# Tuning a helical minibinder against a VapC family toxin

The target is a VapC family toxin of a type II toxin-antitoxin system, from the TACK group, and the sequence may cover only one domain.

Target sequence: MRLVLDTSFLLELRKGKYSDLLREESVDVGDVGISILSLYELLVGAYYLREKGDYSELLWLDSLLRWVSIYPLDEEGIRLAAQLKANSMRRGDVYPDMDLLIATSVRPSKILTCDEDHERMRDELREHGIEVVMCGKGHRGKRDA

Starting binder, 63 residues: MSRRSSSSRRRLRRITRILLMFEFVQRFMEYVEEKNGGSGSGGFTEEDYERFMELFDEAFADN

Co-folded model of the target and the binder:
């Protein structure tokens, strides 16, 4: 079981939120990391600010990378993401590519996220050994789509 | 190497270090803000980044 920290969760954690949730969900996991796609998202923001002379995001990101694993994409994850994407298109409730690929790249896993798009995917992801853990009190009005 | 994913002790240390890292970053940001006279946004320069990474590596080098 690996714990995946999504970009949205990391940004809230940086603000000092949800450290208790991270601690709770880490009790029974074998590793903690981020998707290579989340690394890309964080680097975009860090380099954007660096171009303006502000190194705060790069400082934070480089510090984080000392402690977390970076999970690559693999063929099995891509095939699952494509299947779930196609199913969502048939329903008319299309899943975003980035969130889907992040979610399916590590199995079995828990994903800590504040992104409601991951919440929409929760039931389908659970069928494939991927548990979505949402920010907040766990019941911020989430409903099945 | 960090391939020992089954180590319970290593896993506990990693989570603790992530949380301590966030606290360390927060304290450093407060220091930089105070040094700049509290003028709002963190004007984190390349020098601030380099100084932080040296301090960070020193503080967290072997644990």
């Amino acid at each position: 079981m690996r714990l995946v920290l999504d970009t949205s969760f990391l940004l809230e954690l940086r603000k000092g939120k949800y450290s208790d949730l991270l601690r709770e969900e880490s009790v029974d996991v074998g590793d903690v990391g981020i998707s290579i796609l989340s690394l890309y998202e964080l680097l975009v923001g860090a380099y954007y600010l660096r171009e303006k002379g502000d190194y705060s995001e790069l400082l934070w990101l480089d510090s984080l990378l000392r402690w977390v694993s970076i999970y690559p994409l693999d063929e099995e994850g891509i095939r699952l993401a494509a299947q779930l994407k196609a199913n969502s298109m048939r329903r008319g409730d299309v899943y975003p590519d980035m969130d889907l690929l992040i979610a399916t790249s590590v199995r079995p896993s828990k994903i800590l996220t504040c992104d409601e798009d991951h919440e929409r995917m929760r039931d389908e992801l659970r069928e494939h050994g991927i548990e979505v853990v949402m920010c907040g009190k766990g019941h911020r009005g989430k409903r099945d789509a | 190497m960090s391939r020992r994913s089954s180590s319970s002790r290593r896993r506990l240390r990693r989570i603790t270090r992530i949380l301590l890292m966030f606290e360390f970053v927060q304290r450093f940001m407060e220091y930089v803000e105070e040094k700049n006279g509290g003028s709002g946004s963190g004007g984190f320069t390349e020098e601030d980044y380099e100084r932080f990474m040296e301090l960070f590596d020193e503080a967290f080098a072997d644990n």

The site centers on a target helix carrying Y55, L59, W60, S63, R66 and W67. Beside it lie the target's L13, R14, L22 and R23, and a stretch from V29 to V32. The binder covers this with two helices joined by a loop.

Nothing here is measured: the structures and the effects on binding are all a prediction model's educated guesses. Mutations always refer to the binder, and each variant is compared with the template, meaning the best design so far.

## Along the target's central helix

The first variant combines V25W, M29W and F56K. In helix 1, V25 touches target L59, while M29 only grazes the target. In helix 2, F56 lies against target S63, R66 and W67. For this trio, the model expects binding to hold, so the template stays. W25 also reaches target W60 and W29 meets target S56, but K56 puts a positive charge near target R66. Gains and losses may cancel.

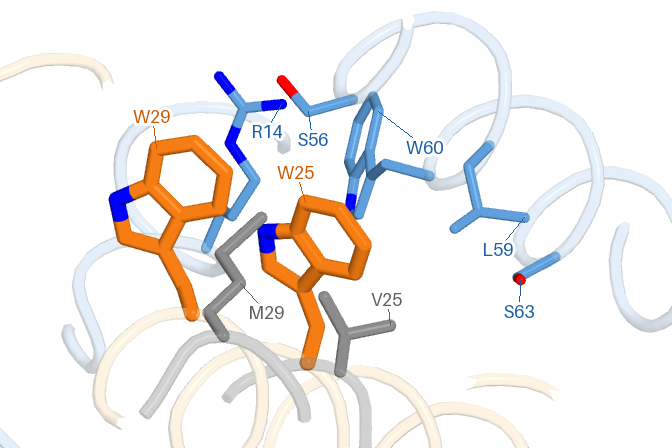
V25W and M29W near target S56, L59 and W60, with old side chains gray, new ones orange and target residues blue. These views use one predicted model apiece and draw its polar contacts as dashes; the text counts only contacts that most of the models share.

Next come I18R, F44N and Y49V. I18 in helix 1 contacts target W67 and V68, and F44 in the loop covers target Y55, S56 and L59. Y49 in helix 2 rests on target Y55, L58 and L59 and hydrogen-bonds to D62. The change is predicted to hurt binding and is dropped. The model cannot place this binder reliably, plausibly because so much hydrophobic surface disappears at once.

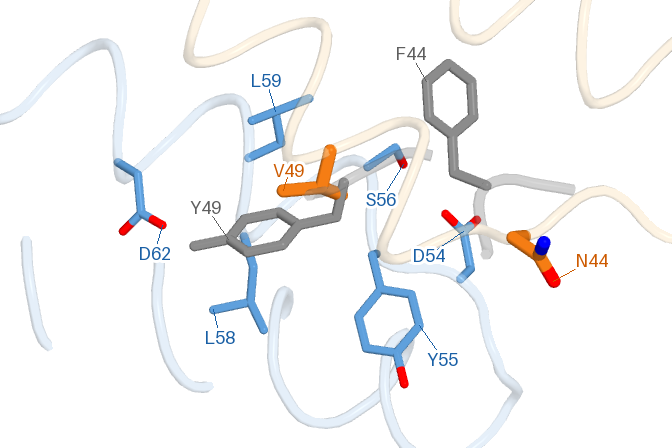
Y49V and F44N beside target Y55, L58, L59 and D62.

Another variant pairs Y49I with I15N and N63F. Y49 has the contacts just described, I15 in helix 1 touches target S26 and V32, and the terminal N63 has no stable partner. Compared with the template, these produce looser predicted binding. Again no dependable pose emerges. Isoleucine supplies neither tyrosine's ring nor its hydroxyl, though the other mutations could contribute.

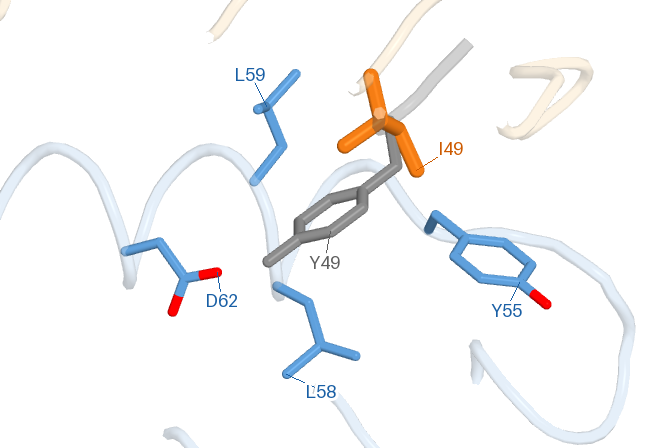
Y49I near target Y55, L58, L59 and D62.

## Helix 1 and its neighbors

Now take R14I, L19A and E46R. Binder R14 forms a salt bridge with target D31 and touches W67. L19 sits against target S19, L22 and R23, and E46 in helix 2 leans on target Y55. Predicted binding is preserved, and the template stands. I14 finds target V32, A19 loses steady contact, and R46 still meets target Y55. The salt bridge seems dispensable here, perhaps because the new hydrophobic contact compensates.

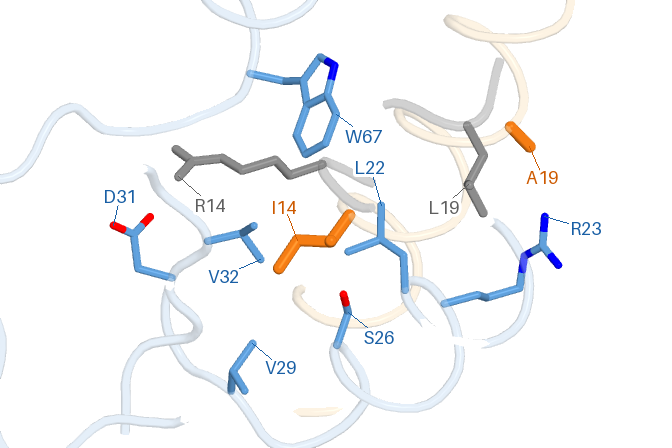
R14I and L19A among target L22, R23, D31, V32 and W67.

M21I, F44H and T45M follow. M21 in helix 1 spans target S63, L64 and W67, F44 covers the region around target Y55, and T45 in the loop brushes it. With these included, the binder is expected to underperform the template. There is no trustworthy pose to inspect. One candidate cause is the more polar residue at 44, as with the earlier asparagine.

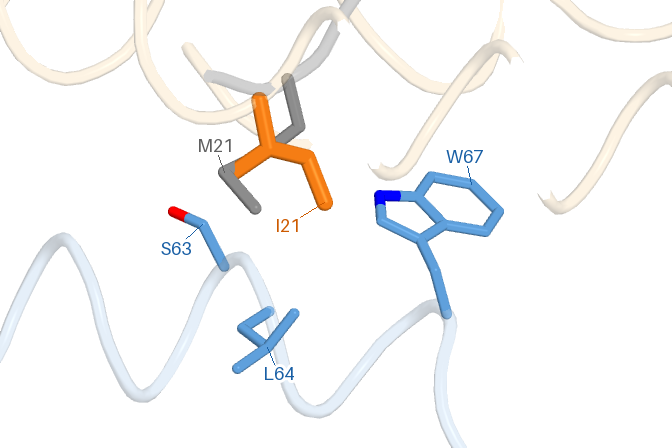
M21I near target S63, L64 and W67.

E46M and F56L alter the helix 2 residues touching target Y55 and target S63, R66 and W67, respectively. For this pair, the model expects binding to hold, and neither is kept. M46 maintains its contact, while L56 reaches only target S63. An aromatic ring at 56 appears optional.

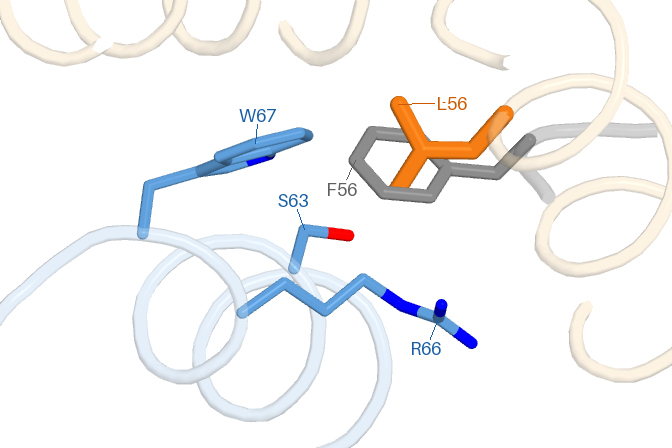
F56L beside target S63, R66 and W67.

Then come F22N, V25T and F56W. F22 in helix 1 nestles among target L13, R14 and W60, V25 touches target L59, and F56 sits by target R66 and W67. The change is neutral for predicted binding, leaving the template in place. N22 hydrogen-bonds to target W60 and the L13 backbone, which may make up for the lost ring. T25 contacts target L59 and W60, and W56 keeps R66 and W67.

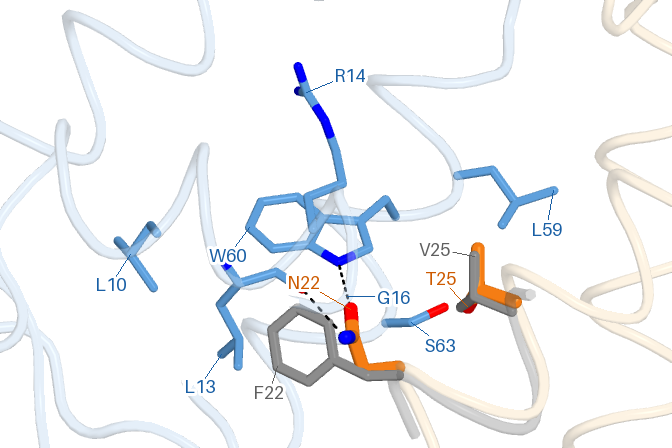
F22N and V25T near target L13, R14, L59 and W60.

## Around target L59, S63 and W67

R17L and F52Y change a helix 1 residue lying on target W67 and a helix 2 residue lying on target L59. Compared with the template, they produce much tighter predicted binding, and this variant becomes the template. L17 stays on target W67, where a hydrophobic side chain should suit the indole. Y52 keeps target L59 and adds a hydrogen bond to S63. That hydroxyl is an attractive explanation, but the two mutations arrive together.

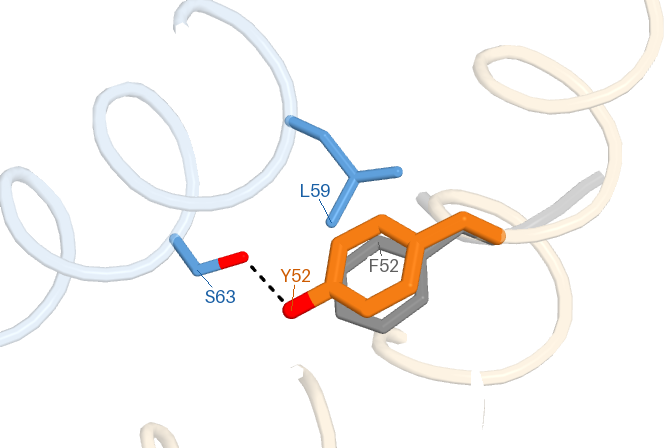
F52Y next to target L59 and S63.

The next variant carries R11K and Y52F. R11 in helix 1 hydrogen-bonds to the backbone of target V27 and V29, and Y52 bonds to target S63. Predicted binding is greatly diminished, so both are discarded. K11 holds only the bond to target V29, and F52 touches only target L59. Since L17 is still present, this suggests the hydroxyl matters, although the lysine may share responsibility.

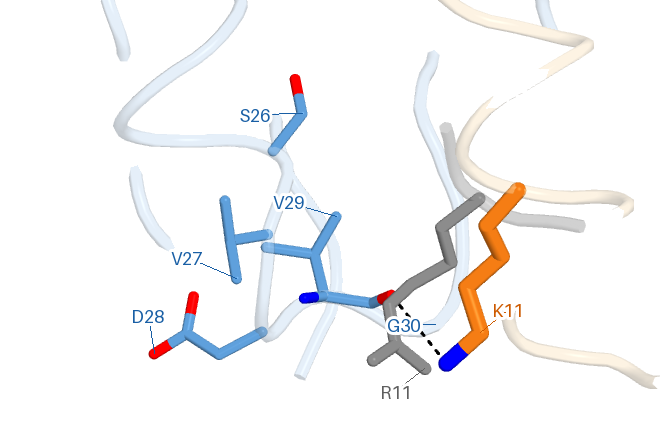
R11K near the target segment from S26 to G30.

Y49G and M53F both fall in helix 2. Y49 covers target Y55, L58 and L59 and bonds to D62, whereas M53 skims target L59, D62 and R66. With these included, the binder is expected to fall far short of the template. F53 makes fuller contact with its neighbors, but G49 scarcely reaches the target. Glycine probably leaves a hole and may also destabilize the helix.

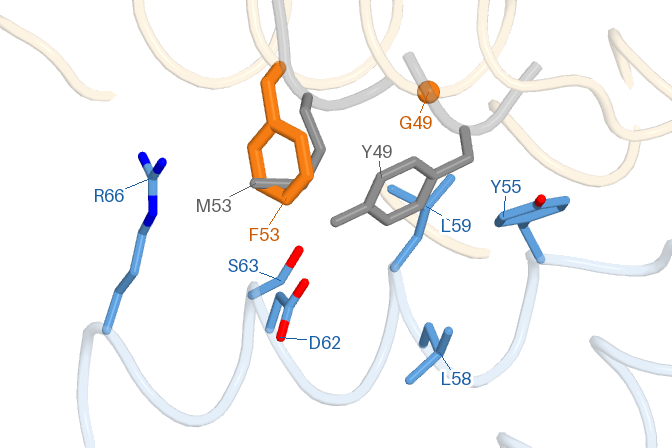
M53F and Y49G near target Y55, L59, D62 and R66.

Consider L19F, Y52E and F60Y. L19 sits by target L22 and R23, Y52 by target L59 and S63, and F60 in helix 2 on target W67. For this set, the model expects binding to fall sharply, and it is rejected. No convincing complex forms. A carboxylate would poorly replace a ring against target L59, and crowding at 19 is also possible.

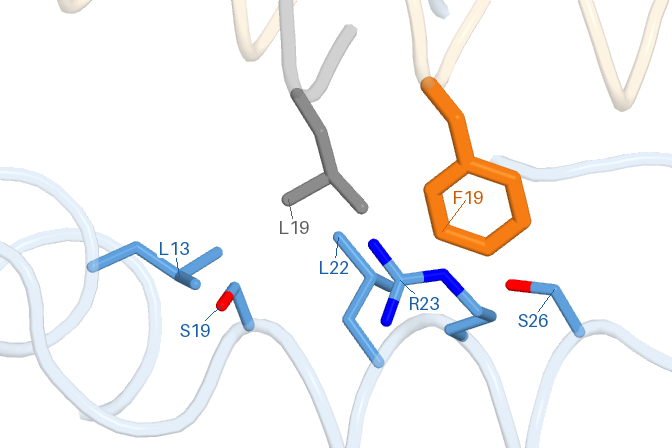
L19F among target L13, S19, L22, R23 and S26.

## The patch at target L22 and the binder's loop

R3L, I15A and M29L all lie in helix 1. R3 has no lasting contact, I15 meets target L22, R23, S26 and V32, and M29 touches target S56. The change is predicted to be neutral and is not adopted. L3 remains unengaged, and A15 and L29 make only glancing contacts. Position 15 apparently needs little bulk.

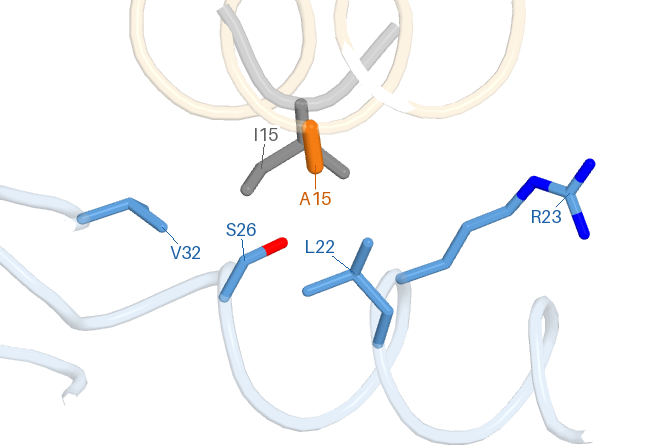
I15A near target L22, R23, S26 and V32.

R11K returns with I15V and F44I. R11 bonds to the target backbone and I15 occupies the target L22 patch. F44 touches target S56 and pairs, backbone to backbone, with Y55. These produce predicted binding equivalent to the template's, which stays. K11 loses steady contact, V15 keeps target L22 and R23, and I44 preserves the backbone bond. With R11K tolerated here, Y52F looks the likelier cause of the earlier drop.

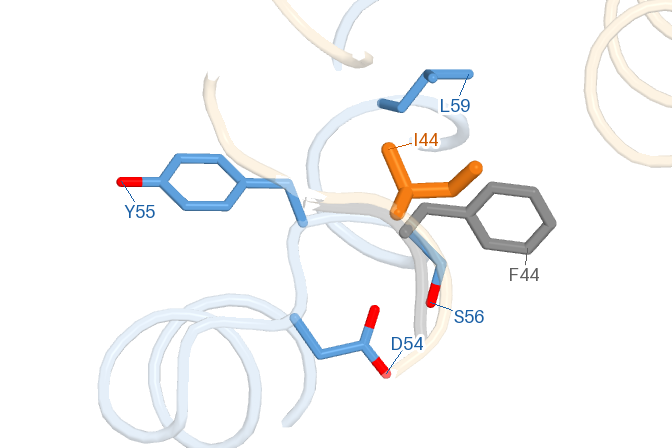
F44I beside target D54, Y55, S56 and L59.

I15F, V25L and Y52R replace the residues at the target L22 patch, at target L59 and W60, and at target L59 and S63. Predicted binding is strongly diminished, so none carries forward. The model finds no reliable placement. Larger residues at 15 and 25 might crowd the site, though tryptophan was tolerated at 25. Losing Y52 is the recurring suspect.

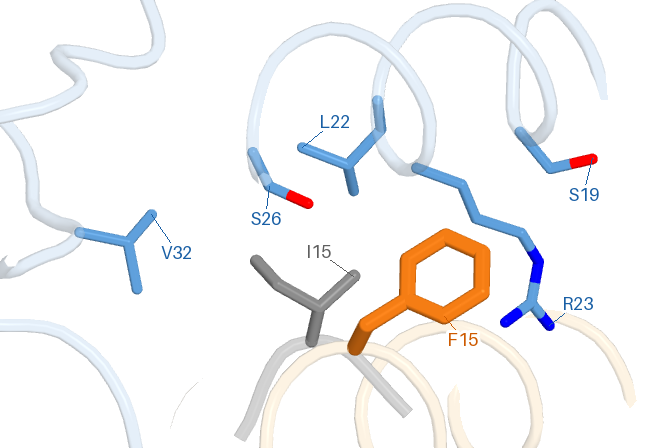
I15F near target L22, R23, S26 and V32, with the variant laid onto the earlier design's pose.

Next are I15V, G43K and D57E. I15 sits at the target L22 patch, G43 in the loop has no steady partner, and D57 in helix 2 forms a salt bridge with target R66. With these included, the binder is expected to outbind the template, and replaces it. V15 retains most of the patch and E57 keeps the bridge. K43 lies against target D54 and hydrogen-bonds to the target K52 backbone. A lysine near that aspartate plausibly helps, though it is not tested alone.

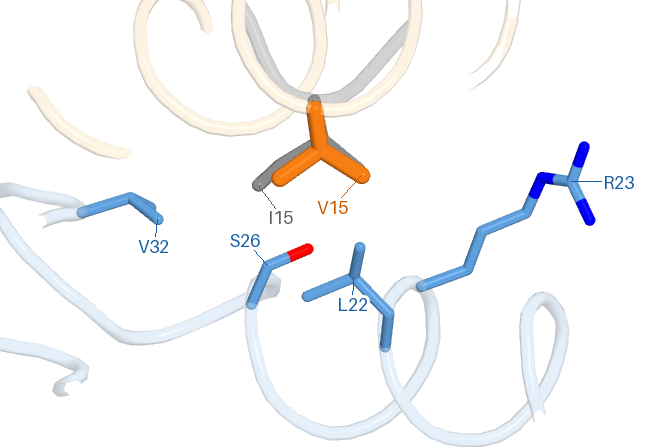
I15V among target L22, R23, S26 and V32.

## Around target Y55 and back along the helix

M29E, E46Q and N63G change residues that touch target S56, lean on target Y55, and graze target R66 and W67, respectively. For these, the model expects binding to fall, and they are dropped. E29 gains a salt bridge with target R14, Q46 stays on target Y55, and G63 loses contact. Binder K43 also loses its hydrogen bond. The contacts give no clear cause, but a new salt bridge evidently guarantees nothing.

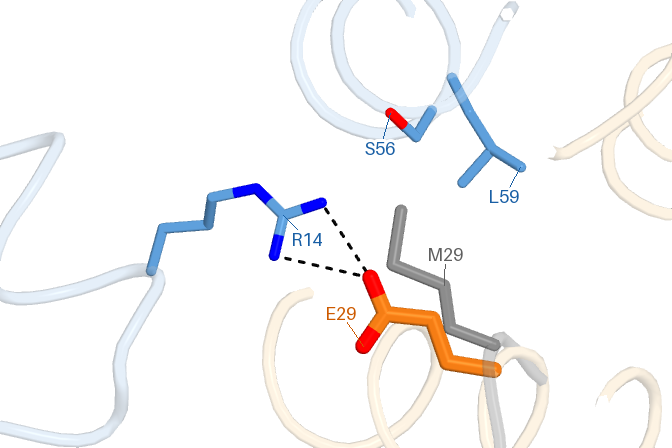
M29E near target R14, S56 and L59.

L17W and F44Y alter the residue on target W67 and the loop residue whose backbone bonds to target D54 and Y55. The change is neutral for predicted binding, so the template remains. W17 still contacts target W67, and Y44 keeps the backbone bonds while reaching target L59. Both positions seem to have room for larger aromatics without profiting from them.

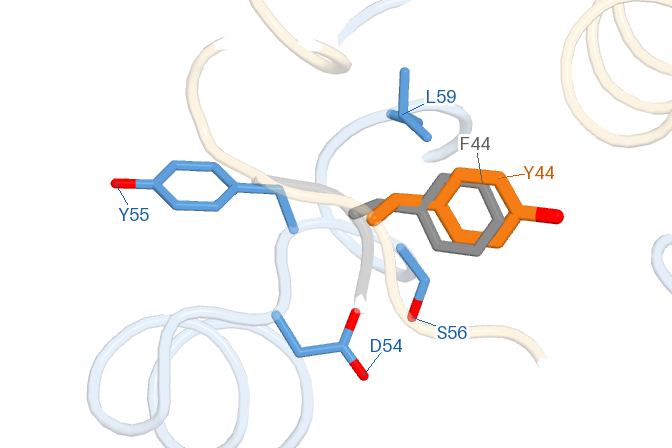
F44Y next to target D54, Y55, S56 and L59.

Now take M21T, M29R and E46K. M21 contacts target S63 and L64, M29 target S56, and E46 target Y55. These produce tighter predicted binding, and all enter the template. T21 hydrogen-bonds to target W67, R29 has no steady partner, and K46 stays on target Y55. The backbones of binder G42 and F44 gain bonds to target S56, while K43 loses its hydrogen bond. The new polar contacts may explain the gain, and added positive charge could suit nearby acidic target residues.

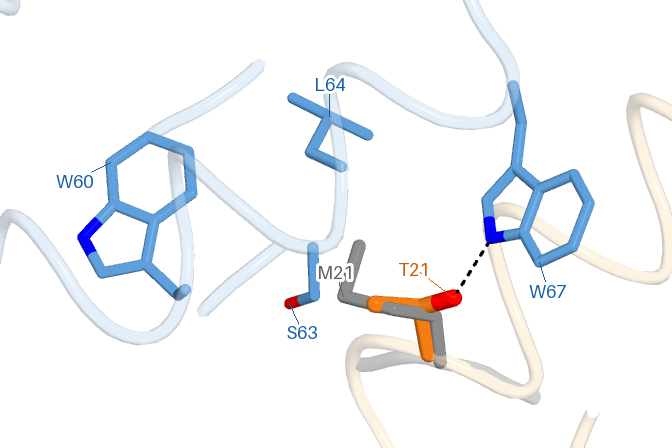
M21T among target W60, S63, L64 and W67.

G40P, F44I and M53F make another variant. G40 in the loop and M53 lack stable contacts, while F44 bonds through its backbone to target D54, Y55 and S56. Predicted binding is preserved, and the template is unchanged. P40 stays unengaged, F53 meets target L59, D62 and S63, and I44 keeps the bonds to target D54 and Y55. Tolerance of M53F here points to Y49G as the likelier cause of their joint loss.

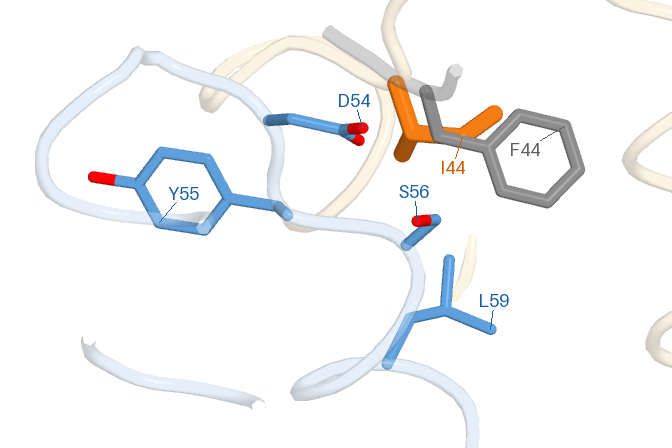
F44I near target D54, Y55, S56 and L59.

## What this target wants

The best design carries I15V, R17L, M21T, M29R, G43K, E46K, F52Y and D57E. It is predicted to bind far better than the start, with a confidently modelled interface.

Final binder: MSRRSSSSRRRLRRVTLILLTFEFVQRFREYVEEKNGGSGSGKFTKEDYERYMELFEEAFADN

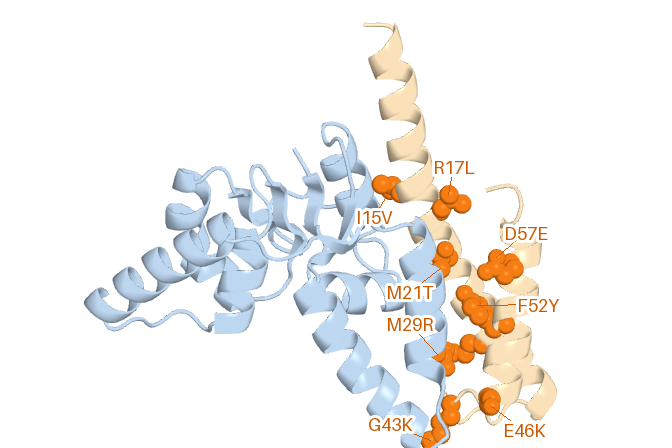
The final complex, with the target pale blue, the binder pale orange and side chains that differ from the start as orange spheres.

The predictions favor tyrosines at binder positions 49 and 52, each laying a ring on target L59 and offering a hydroxyl, to target D62 and S63 respectively. Every variant removing either fares worse, although always alongside other mutations.

Around target W67, they favor hydrophobic residues at 17 and 18, threonine at 21, and an acid at 57 facing target R66. The loop does best with its backbone paired to target D54 through S56, a hydrophobic or tyrosine side chain at 44, and lysines at 43 and 46. Valine is enough at 15, while 22, 25 and 56 accept varied replacements.

The models argue against small aliphatic residues or glycine at 49 and charged residues at 52. More tentatively, they also disfavor asparagine or histidine at 44, arginine at 18, and phenylalanine at 15 or 19.